Researcher: The target is the ribonuclease P protein component from a Flavobacteriales bacterium: MATFRKHEHLCRRLLIQEVFTTGRAVHDHPFKLVGKKLALPTVAPAQVAFSVPKRGMKRAVDRNRIKRLMREAYRQNKPNLYERLGTEGLQYAWLLIYQGKAGITYSEVEQKISRSLDRWMKEHG

The starting nanobody, numbered sequentially, is: EVQLLESGGGEVQPGGSLRLSCAASGFLSNILRESWYRQAPGKQREWVSVIASRGGTRYAESVKGRFTISRDNAKNTLYLQMSSLRAEDTAVYYCAKAVITSRGEYREYWGQGTLVTVKP

Predicted complex (target, then binder):
Amino acid sequence: MATFRKHEHLCRRLLIQEVFTTGRAVHDHPFKLVGKKLALPTVAPAQVAFSVPKRGMKRAVDRNRIKRLMREAYRQNKPNLYERLGTEGLQYAWLLIYQGKAGITYSEVEQKISRSLDRWMKEHG
Amino acid sequence: EVQLLESGGGEVQPGGSLRLSCAASGFLSNILRESWYRQAPGKQREWVSVIASRGGTRYAESVKGRFTISRDNAKNTLYLQMSSLRAEDTAVYYCAKAVITSRGEYREYWGQGTLVTVKP
């Protein structure tokens, strides 16, 4: 059996911790994007995690809505982002943290995520 | 569906050489990364080498100077030339490719692996 999938979830948690503690950050309220260049156990150019802390948003339904908006915004950016990342053969890990209120619109989420990724690459990429 | 097939594994003496190949069963466009990974018994999978989309190569420190990654674009085949092999290189070796499809979708392809055994 030659699968890479059954242990990737645990490795992702350790990678998330490493990114959070040693990564470089870009701030664009209400988002914080922390990232690091490092080898990944998968072939993907990047891995990303999305966080909406309970401290700032008590209701799970609200946190899940925000996470869905963040995932969709990232998904739409991903093809162009991946082509940009692939030029040097490096891999990236990001933690995208939402620190705002429940009422944010998708348009605002998309704009801020796109700008945060671009800034991170220009400043730290 | 495109599949990757590794070949070239086997048993070798310390100091010996092997060339691994990774052939794709169909054409892949918009390749982002072509990589080799390995997994030794009881250990987690580790990255070995990569060819970037613009052709630059990178290597894990443990194999730098001993392994060479290359590709034959006409044959759509990825290679790993391994030399000065050591017991610590014993592992199942996997090729992997990341692509963006013509519809803009991300896809990963992995082979099933080929075993390299370096006798103590």
């Amino acid at each position: 059996m030659a699968t890479f999938r059954k242990h990737e979830h645990l490795c992702r948690r350790l990678l998330i911790q490493e990114v959070f503690t040693t990564g470089r950050a870009v701030h664009d309220h209400p988002f914080k994007l922390v990232g690091k260049k490092l080898a990944l156990p998968t072939v993907a150019p990047a891995q990303v995690a999305f966080s909406v802390p309970k401290r700032g948003m008590k209701r799970a339904v609200d946190r899940n809505r925000i996470k869905r908006l963040m995932r969709e915004a990232y998904r739409q950016n991903k093809p162009n982002l991946y082509e940009r990342l692939g030029t040097e053969g490096l891999q990236y890990a990001w933690l995208l943290i939402y620190q705002g209120k429940a009422g944010i619109t998708y348009s605002e989420v998309e704009q801020k995520i796109s700008r945060s990724l671009d800034r991170w690459m220009k400043e730290h990429g | 569906e495109v599949q990757l097939l590794e070949s070239g594994g086997g048993e070798v003496q310390p100091g010996g050489s092997l060339r691994l190949s990774c052939a794709a069963s169909g054409f892949l466009s918009n390749i982002l990364r072509e990589s080799w990974y390995r997994q030794a018994p009881g250990k987690q999978r580790e990255w070995v080498s990569v060819i970037a989309s613009r052709g630059g190569t990178r290597y894990a420190e443990s194999v730098k100077g001993r392994f060479t990654i290359s590709r034959d674009n006409a044959k759509n085949t990825l290679y790993l030339q391994m030399s000065s092999l050591r017991a610590e290189d014993t592992a199942v070796y996997y090729c992997a490719k990341a692509v963006i499809t013509s519809r803009g979708e991300y896809r990963e392809y992995w082979g099933q692996g080929t075993l390299v055994t370096v006798k103590p």

Modeller: All structures and outcomes here are computed, not measured, and real binding may differ.

Researcher: The first design makes the binder changes p.Val50Ala, p.Ala96Gly, p.Tyr106Arg and p.Glu108Asp. Val50 touches target Gly89, Ala96 and Glu108 meet target Val43, and Tyr106 lies against target Ala44, Pro45 and Tyr82. True or false: predicted binding about equals the start's?

Modeller: False; it is far worse. No reliable pose emerges. Trimming side chains and replacing a ring with a charge may cost nonpolar packing.

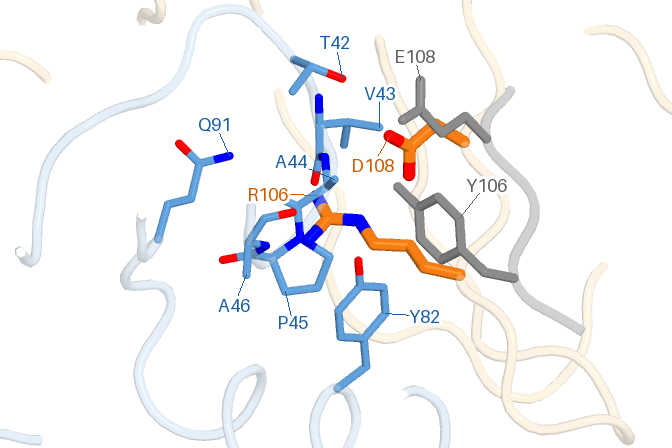
Binder p.Tyr106Arg and p.Glu108Asp overlaid on the earlier pose near target Val43 and Tyr82, with old side chains gray, new ones orange and target residues blue. In every panel, a dashed line is a polar contact in that particular model; the text follows the consensus of the predictions, so the two can differ.

Researcher: Next come p.Leu32Phe, p.Ala98Tyr, p.Gly104Ala and p.Tyr106Thr. Leu32 and Tyr106 share target Pro45 and Tyr82, Ala98 meets target Val43, and Gly104 grazes target Pro79. Does the modelled association weaken or strengthen?

Modeller: It weakens, and the placement is uncertain. The new rings may crowd the interface, while threonine covers less surface than tyrosine.

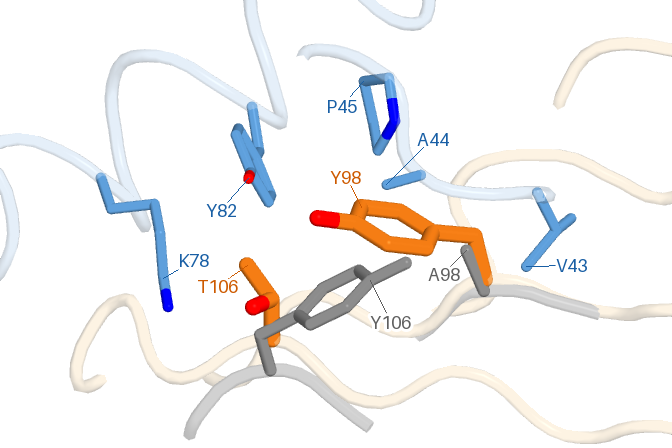
Binder p.Tyr106Thr and p.Ala98Tyr overlaid on the earlier pose near target Val43, Pro45 and Tyr82.

Researcher: In CDR3, Ile100 contacts target Pro79 and Tyr82, Tyr106 and Glu108 hydrogen-bond to target Ala44 and Thr42 respectively, and Arg107 has no steady partner. Say whether p.Ile100Leu, p.Tyr106Thr, p.Arg107Tyr and p.Glu108Asp raise predicted binding.

Modeller: They don't; they lower it sharply. The new contacts are unresolved, but shorter side chains at 106 and 108 might miss their partners.

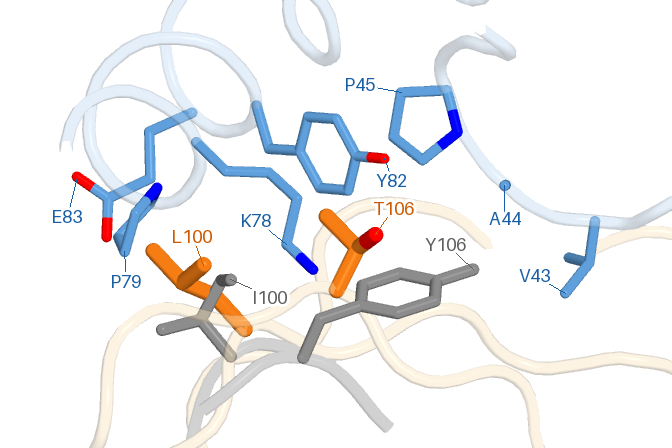
Binder p.Tyr106Thr and p.Ile100Leu overlaid on the earlier pose near target Pro45, Pro79 and Tyr82.

Researcher: Take p.Leu32Met, p.Arg33Tyr, p.Ala96Trp and p.Gly104Leu. Arg33 hydrogen-bonds to the target backbone at Val43 and Gly89; the others sit by target Tyr82, Val43 and Pro79 respectively. Is this set predicted to be neutral?

Modeller: No, it is strongly detrimental, with no dependable pose. Tyrosine probably cannot reproduce arginine's spread of hydrogen bonds, though any of these changes could contribute.

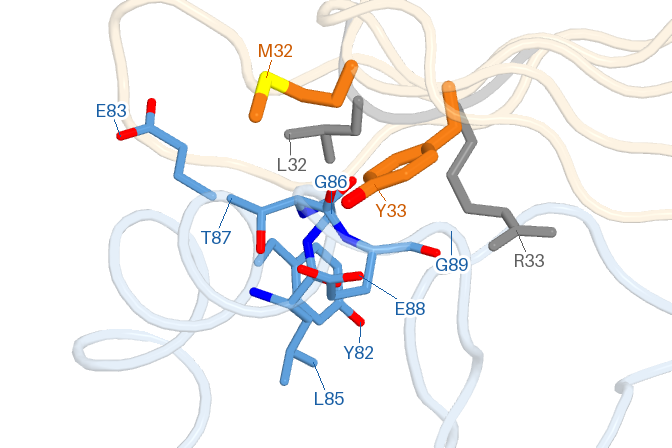
Binder p.Arg33Tyr and p.Leu32Met overlaid on the earlier pose near target Tyr82 and Gly89.

Researcher: Would p.Leu32Pro, p.Ala52Leu, p.Arg54Leu and p.Arg58Thr be expected to mature affinity? Leu32 touches target Tyr82, Ala52 target Glu88 and Arg54 target Thr87, while Arg58 forms a salt bridge with that glutamate.

Modeller: No, predicted affinity erodes greatly. The binding geometry is unclear. Removing positive charge beside target Glu88 plausibly hurts, and proline may distort CDR1.

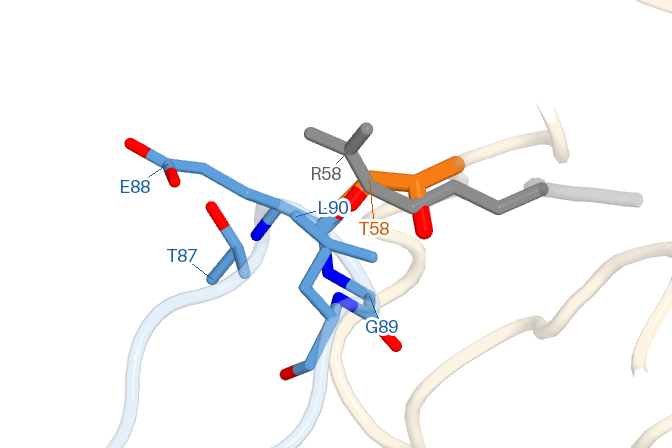
Binder p.Arg58Thr beside target Glu88, Gly89 and Leu90.

Researcher: Consider p.Arg54Lys and p.Gly104Tyr, where Arg54 rests on target Thr87 and Gly104 hardly reaches target Pro79. True or false: this and the working design, still the start, have similar predicted binding?

Modeller: True, about equal. Lys54 keeps the contact with target Thr87, and Tyr104 settles against target Pro79 without evident net benefit.

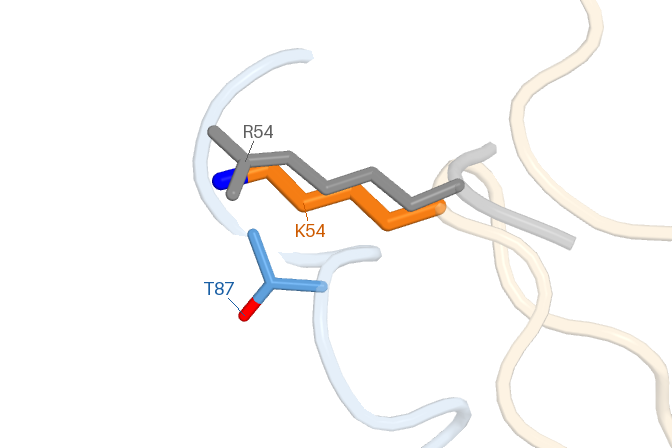
Binder p.Arg54Lys beside target Thr87.

Researcher: Do p.Gly104Trp and p.Tyr106Phe weaken or strengthen the computed association? Gly104 skims target Pro79, and Tyr106 hydrogen-bonds to the backbone of target Ala44.

Modeller: They weaken it greatly, leaving no trustworthy pose. Phenylalanine lacks the hydroxyl for that bond, but the bulky tryptophan could also be responsible.

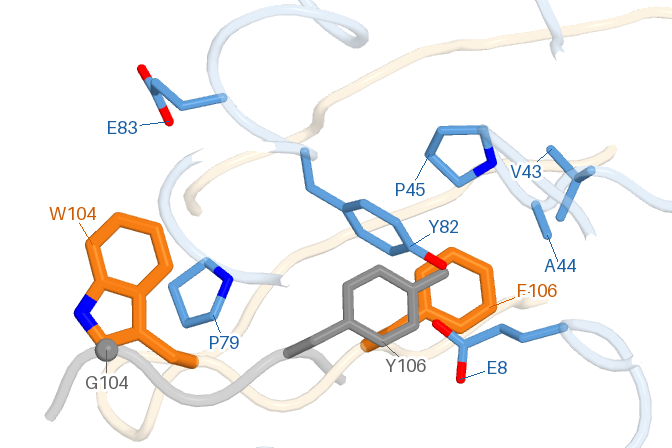
Binder p.Tyr106Phe and p.Gly104Trp near target Ala44, Pro79 and Tyr82.

Researcher: Arg54 contacts target Thr87, and Ala96 target Val43. Say whether p.Arg54His with p.Ala96Trp raises predicted binding.

Modeller: It doesn't; binding is flat, but the pose differs. His54 makes a backbone-to-backbone hydrogen bond with target Pro41, and Trp96 lies against target Ala39 and Leu90. Tryptophan may be too large for the original arrangement.

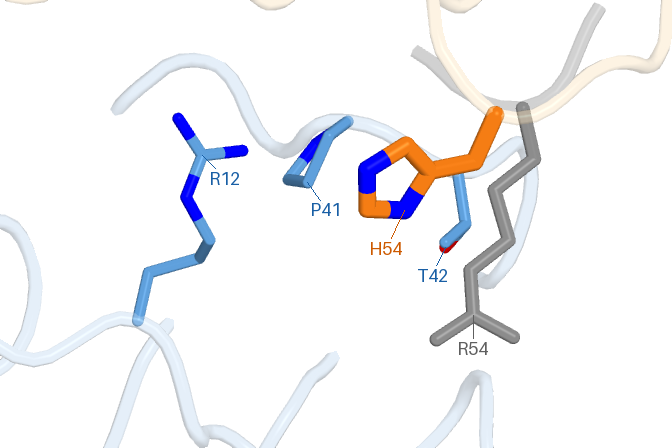
Binder p.Arg54His near target Arg12, Pro41 and Thr42, with the old binder overlaid on the new pose.

Researcher: Is p.Tyr106Asn with p.Glu108Asp predicted to be neutral? Tyr106 covers target Pro45 and Tyr82, and Glu108 hydrogen-bonds to target Thr42.

Modeller: No, it is detrimental. The contacts are uncertain, but small, polar asparagine seems a poor substitute for a ring on this nonpolar patch.

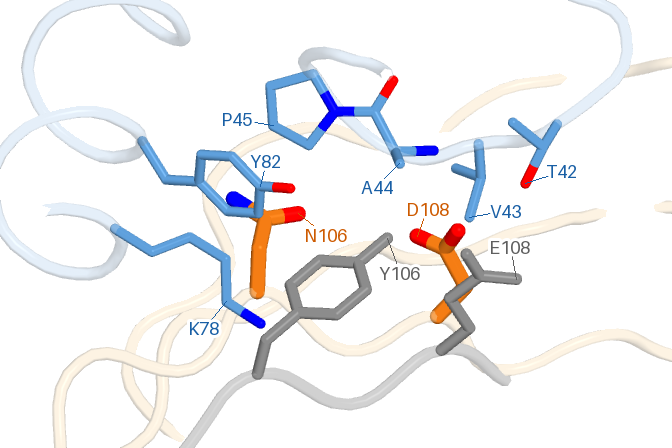
Binder p.Tyr106Asn and p.Glu108Asp overlaid on the earlier pose near target Thr42, Pro45 and Tyr82.

Researcher: Would p.Ile100Leu with p.Glu108Tyr mature modelled affinity? Ile100 leans on target Pro79 and Tyr82, and Glu108 meets target Thr42 and Val43.

Modeller: No, it erodes it, and no clear pose remains. Leucine's different branching or tyrosine's bulk may fit poorly.

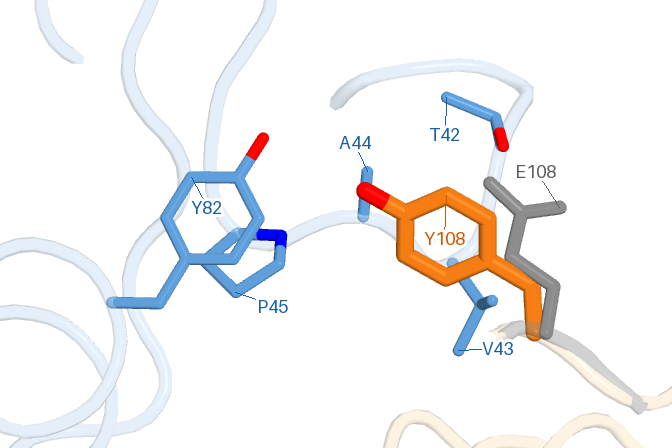
Binder p.Glu108Tyr overlaid on the earlier pose near target Thr42 and Val43.

Researcher: Now p.Arg33Lys and p.Tyr106Leu replace residues that both touch target Pro45 and bond to the target backbone. True or false: predicted binding stays about equal?

Modeller: False; it is far worse, without a settled pose. Lysine keeps the charge and leucine the hydrophobicity, suggesting that shape or hydrogen bonding matters at one or both positions.

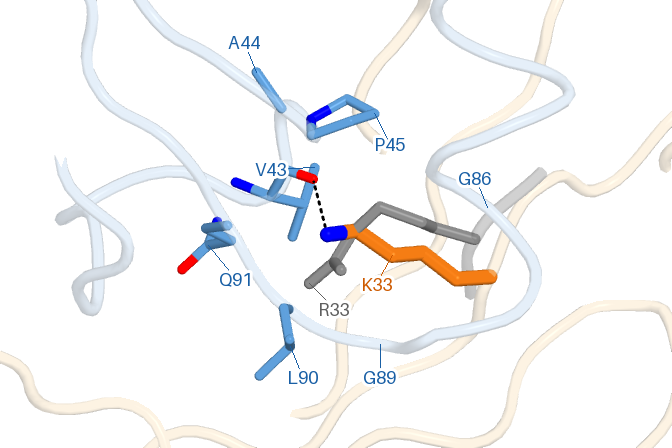
Binder p.Arg33Lys near target Val43, Pro45 and Gly89.

Researcher: Do p.Gly56Arg and p.Gly104Tyr weaken or strengthen the modelled association? Gly56 has no steady target contact, and Gly104 only brushes target Pro79.

Modeller: They strengthen it greatly, and this becomes the working design. Arg56 forms a salt bridge with target Glu88, while Tyr104 rests on target Pro79 and hydrogen-bonds to target Asn80. Tyr104 brings no gain when paired with Lys54, so the salt bridge may be the difference, although Arg56 is not tested alone.

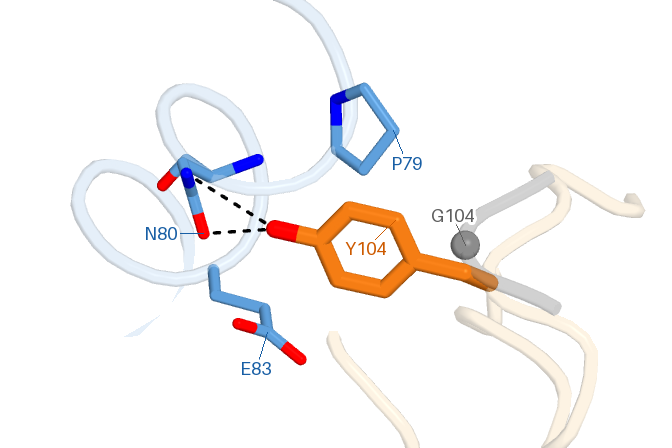
Binder p.Gly104Tyr near target Pro79, Asn80 and Glu83.

Researcher: From there, say whether p.Val50Phe, p.Arg54Leu, p.Lys97Met and p.Tyr106His raise predicted binding. Val50 meets target Gly89, Arg54 target Thr87, and Lys97 grazes target Val43. Tyr106 now touches target Glu8, Ala44, Pro45 and Tyr82.

Modeller: They don't; they lower it steeply. The binder cannot be placed reliably. Phenylalanine may crowd the target loop, and histidine may not fill tyrosine's space.

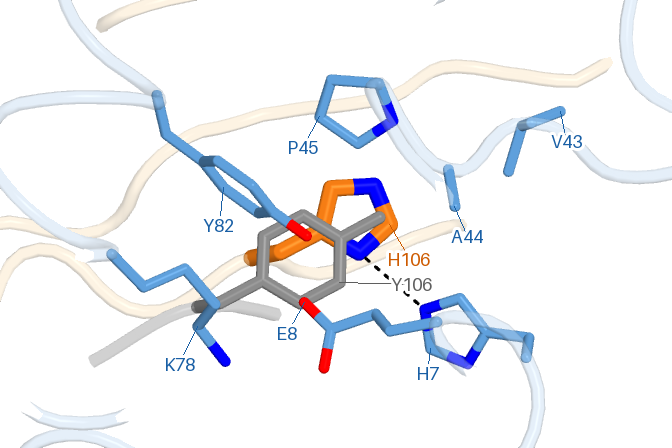
Binder p.Tyr106His near target Glu8, Ala44, Pro45 and Tyr82.

Researcher: Is p.Ser53His with p.Tyr106Arg neutral for computed binding? Ser53 hydrogen-bonds to the target backbone at Gly86 and Thr87, and Tyr106 covers target Pro45 and Tyr82.

Modeller: No, it is highly detrimental, and the pose is doubtful. Histidine may be too big for serine's niche, while arginine brings charge to a largely nonpolar surface.

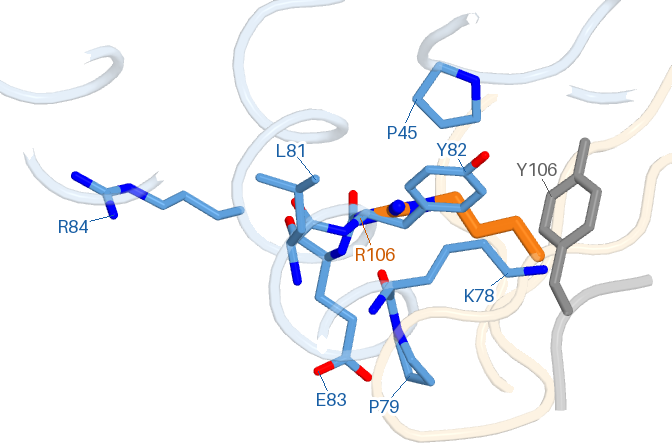
Binder p.Tyr106Arg overlaid on the earlier pose near target Pro45, Lys78 and Tyr82.

Researcher: Would p.Leu32Asp, p.Arg54Lys, p.Ala98Gly and p.Glu108Asp be expected to mature affinity? Leu32 contacts target Tyr82 and Glu83, Arg54 target Thr87, and both Ala98 and Glu108 target Val43.

Modeller: Yes, predicted affinity improves, and all four enter the working design. Asp32, Lys54 and Gly98 make only glancing contact, while Asp108 meets target His7. Binder Arg33 trades its backbone partner, target Gly89, for Leu85. Binder Gln44 gains a hydrogen bond to target Arg12, and binder Asn30 loses its bond to target Glu83. Smaller side chains may let the interface resettle, but the contacts don't clearly explain the gain.

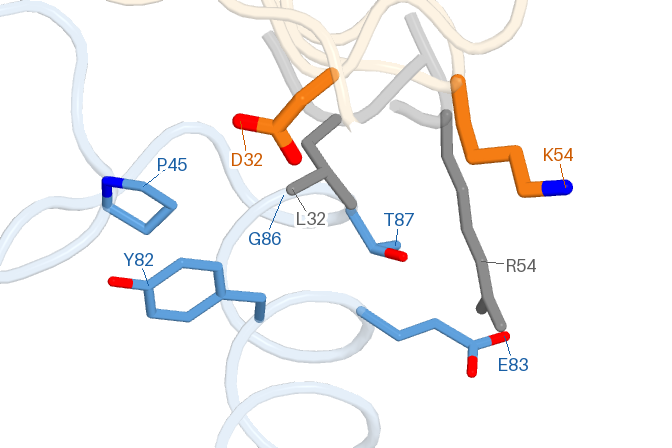
Binder p.Leu32Asp and p.Arg54Lys near target Tyr82, Glu83 and Thr87.

Researcher: Consider p.Asp32Asn and p.Arg33Tyr. Asp32 skims target Pro45, Tyr82 and Gly86, and Arg33 bonds to the target backbone at Val43, Leu85 and Leu90. True or false: predicted binding about matches the working design's?

Modeller: False; it is far worse. Asn32 grazes target Gly86, and Tyr33 bonds to the target backbone at Gly86 and Leu90. Binder Ser53 loses its bonds to target Gly86, and binder Arg58 its salt bridge with target Glu88. The ring may disturb CDR2's grip, though its effect isn't isolated.

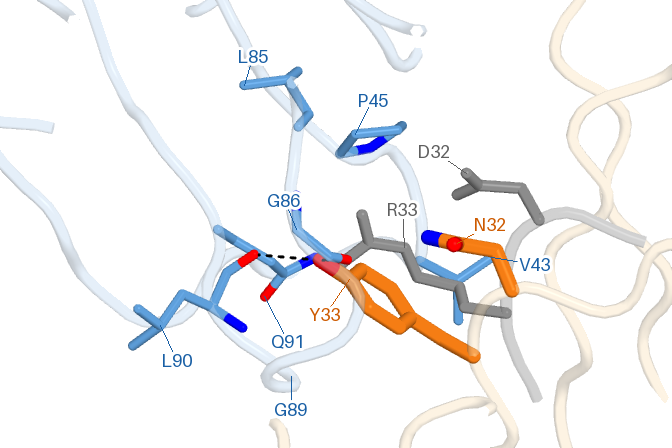
Binder p.Arg33Tyr and p.Asp32Asn near target Val43, Gly86 and Leu90.

Researcher: Which design is best overall?

Modeller: The one carrying p.Leu32Asp, p.Arg54Lys, p.Gly56Arg, p.Ala98Gly, p.Gly104Tyr and p.Glu108Asp. It has a confidently modelled interface and is predicted to bind far better than the start: EVQLLESGGGEVQPGGSLRLSCAASGFLSNIDRESWYRQAPGKQREWVSVIASKGRTRYAESVKGRFTISRDNAKNTLYLQMSSLRAEDTAVYYCAKGVITSRYEYRDYWGQGTLVTVKP

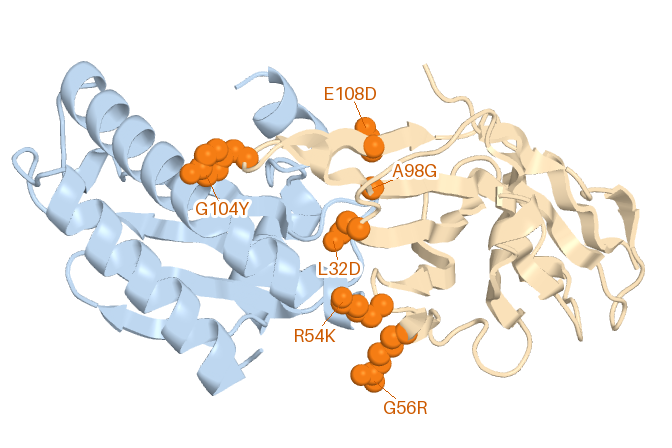
The final complex, with the target pale blue, the binder pale orange and side chains that differ from the start as orange spheres.

Researcher: What does this target want from a binder?

Modeller: The predictions favor arginine at binder position 33 to bond with the target backbone, and tyrosine at 106 to cover target Val43, Ala44, Pro45 and Tyr82. In CDR2, they favor arginines at 56 and 58 around target Glu88, with small Ser53 against target Gly86. Binder Tyr104 lies on target Pro79, and framework Tyr37, never varied, covers target Pro41 through Val43. Smaller residues at binder positions 32, 54, 98 and 108 are favored together, although Asp108 also appears in poorer designs.

Avoid replacing binder Arg33 or Tyr106: every design that does so has weaker predicted binding, even with conservative substitutes. Because the changes always come in groups, each position's role remains an inference.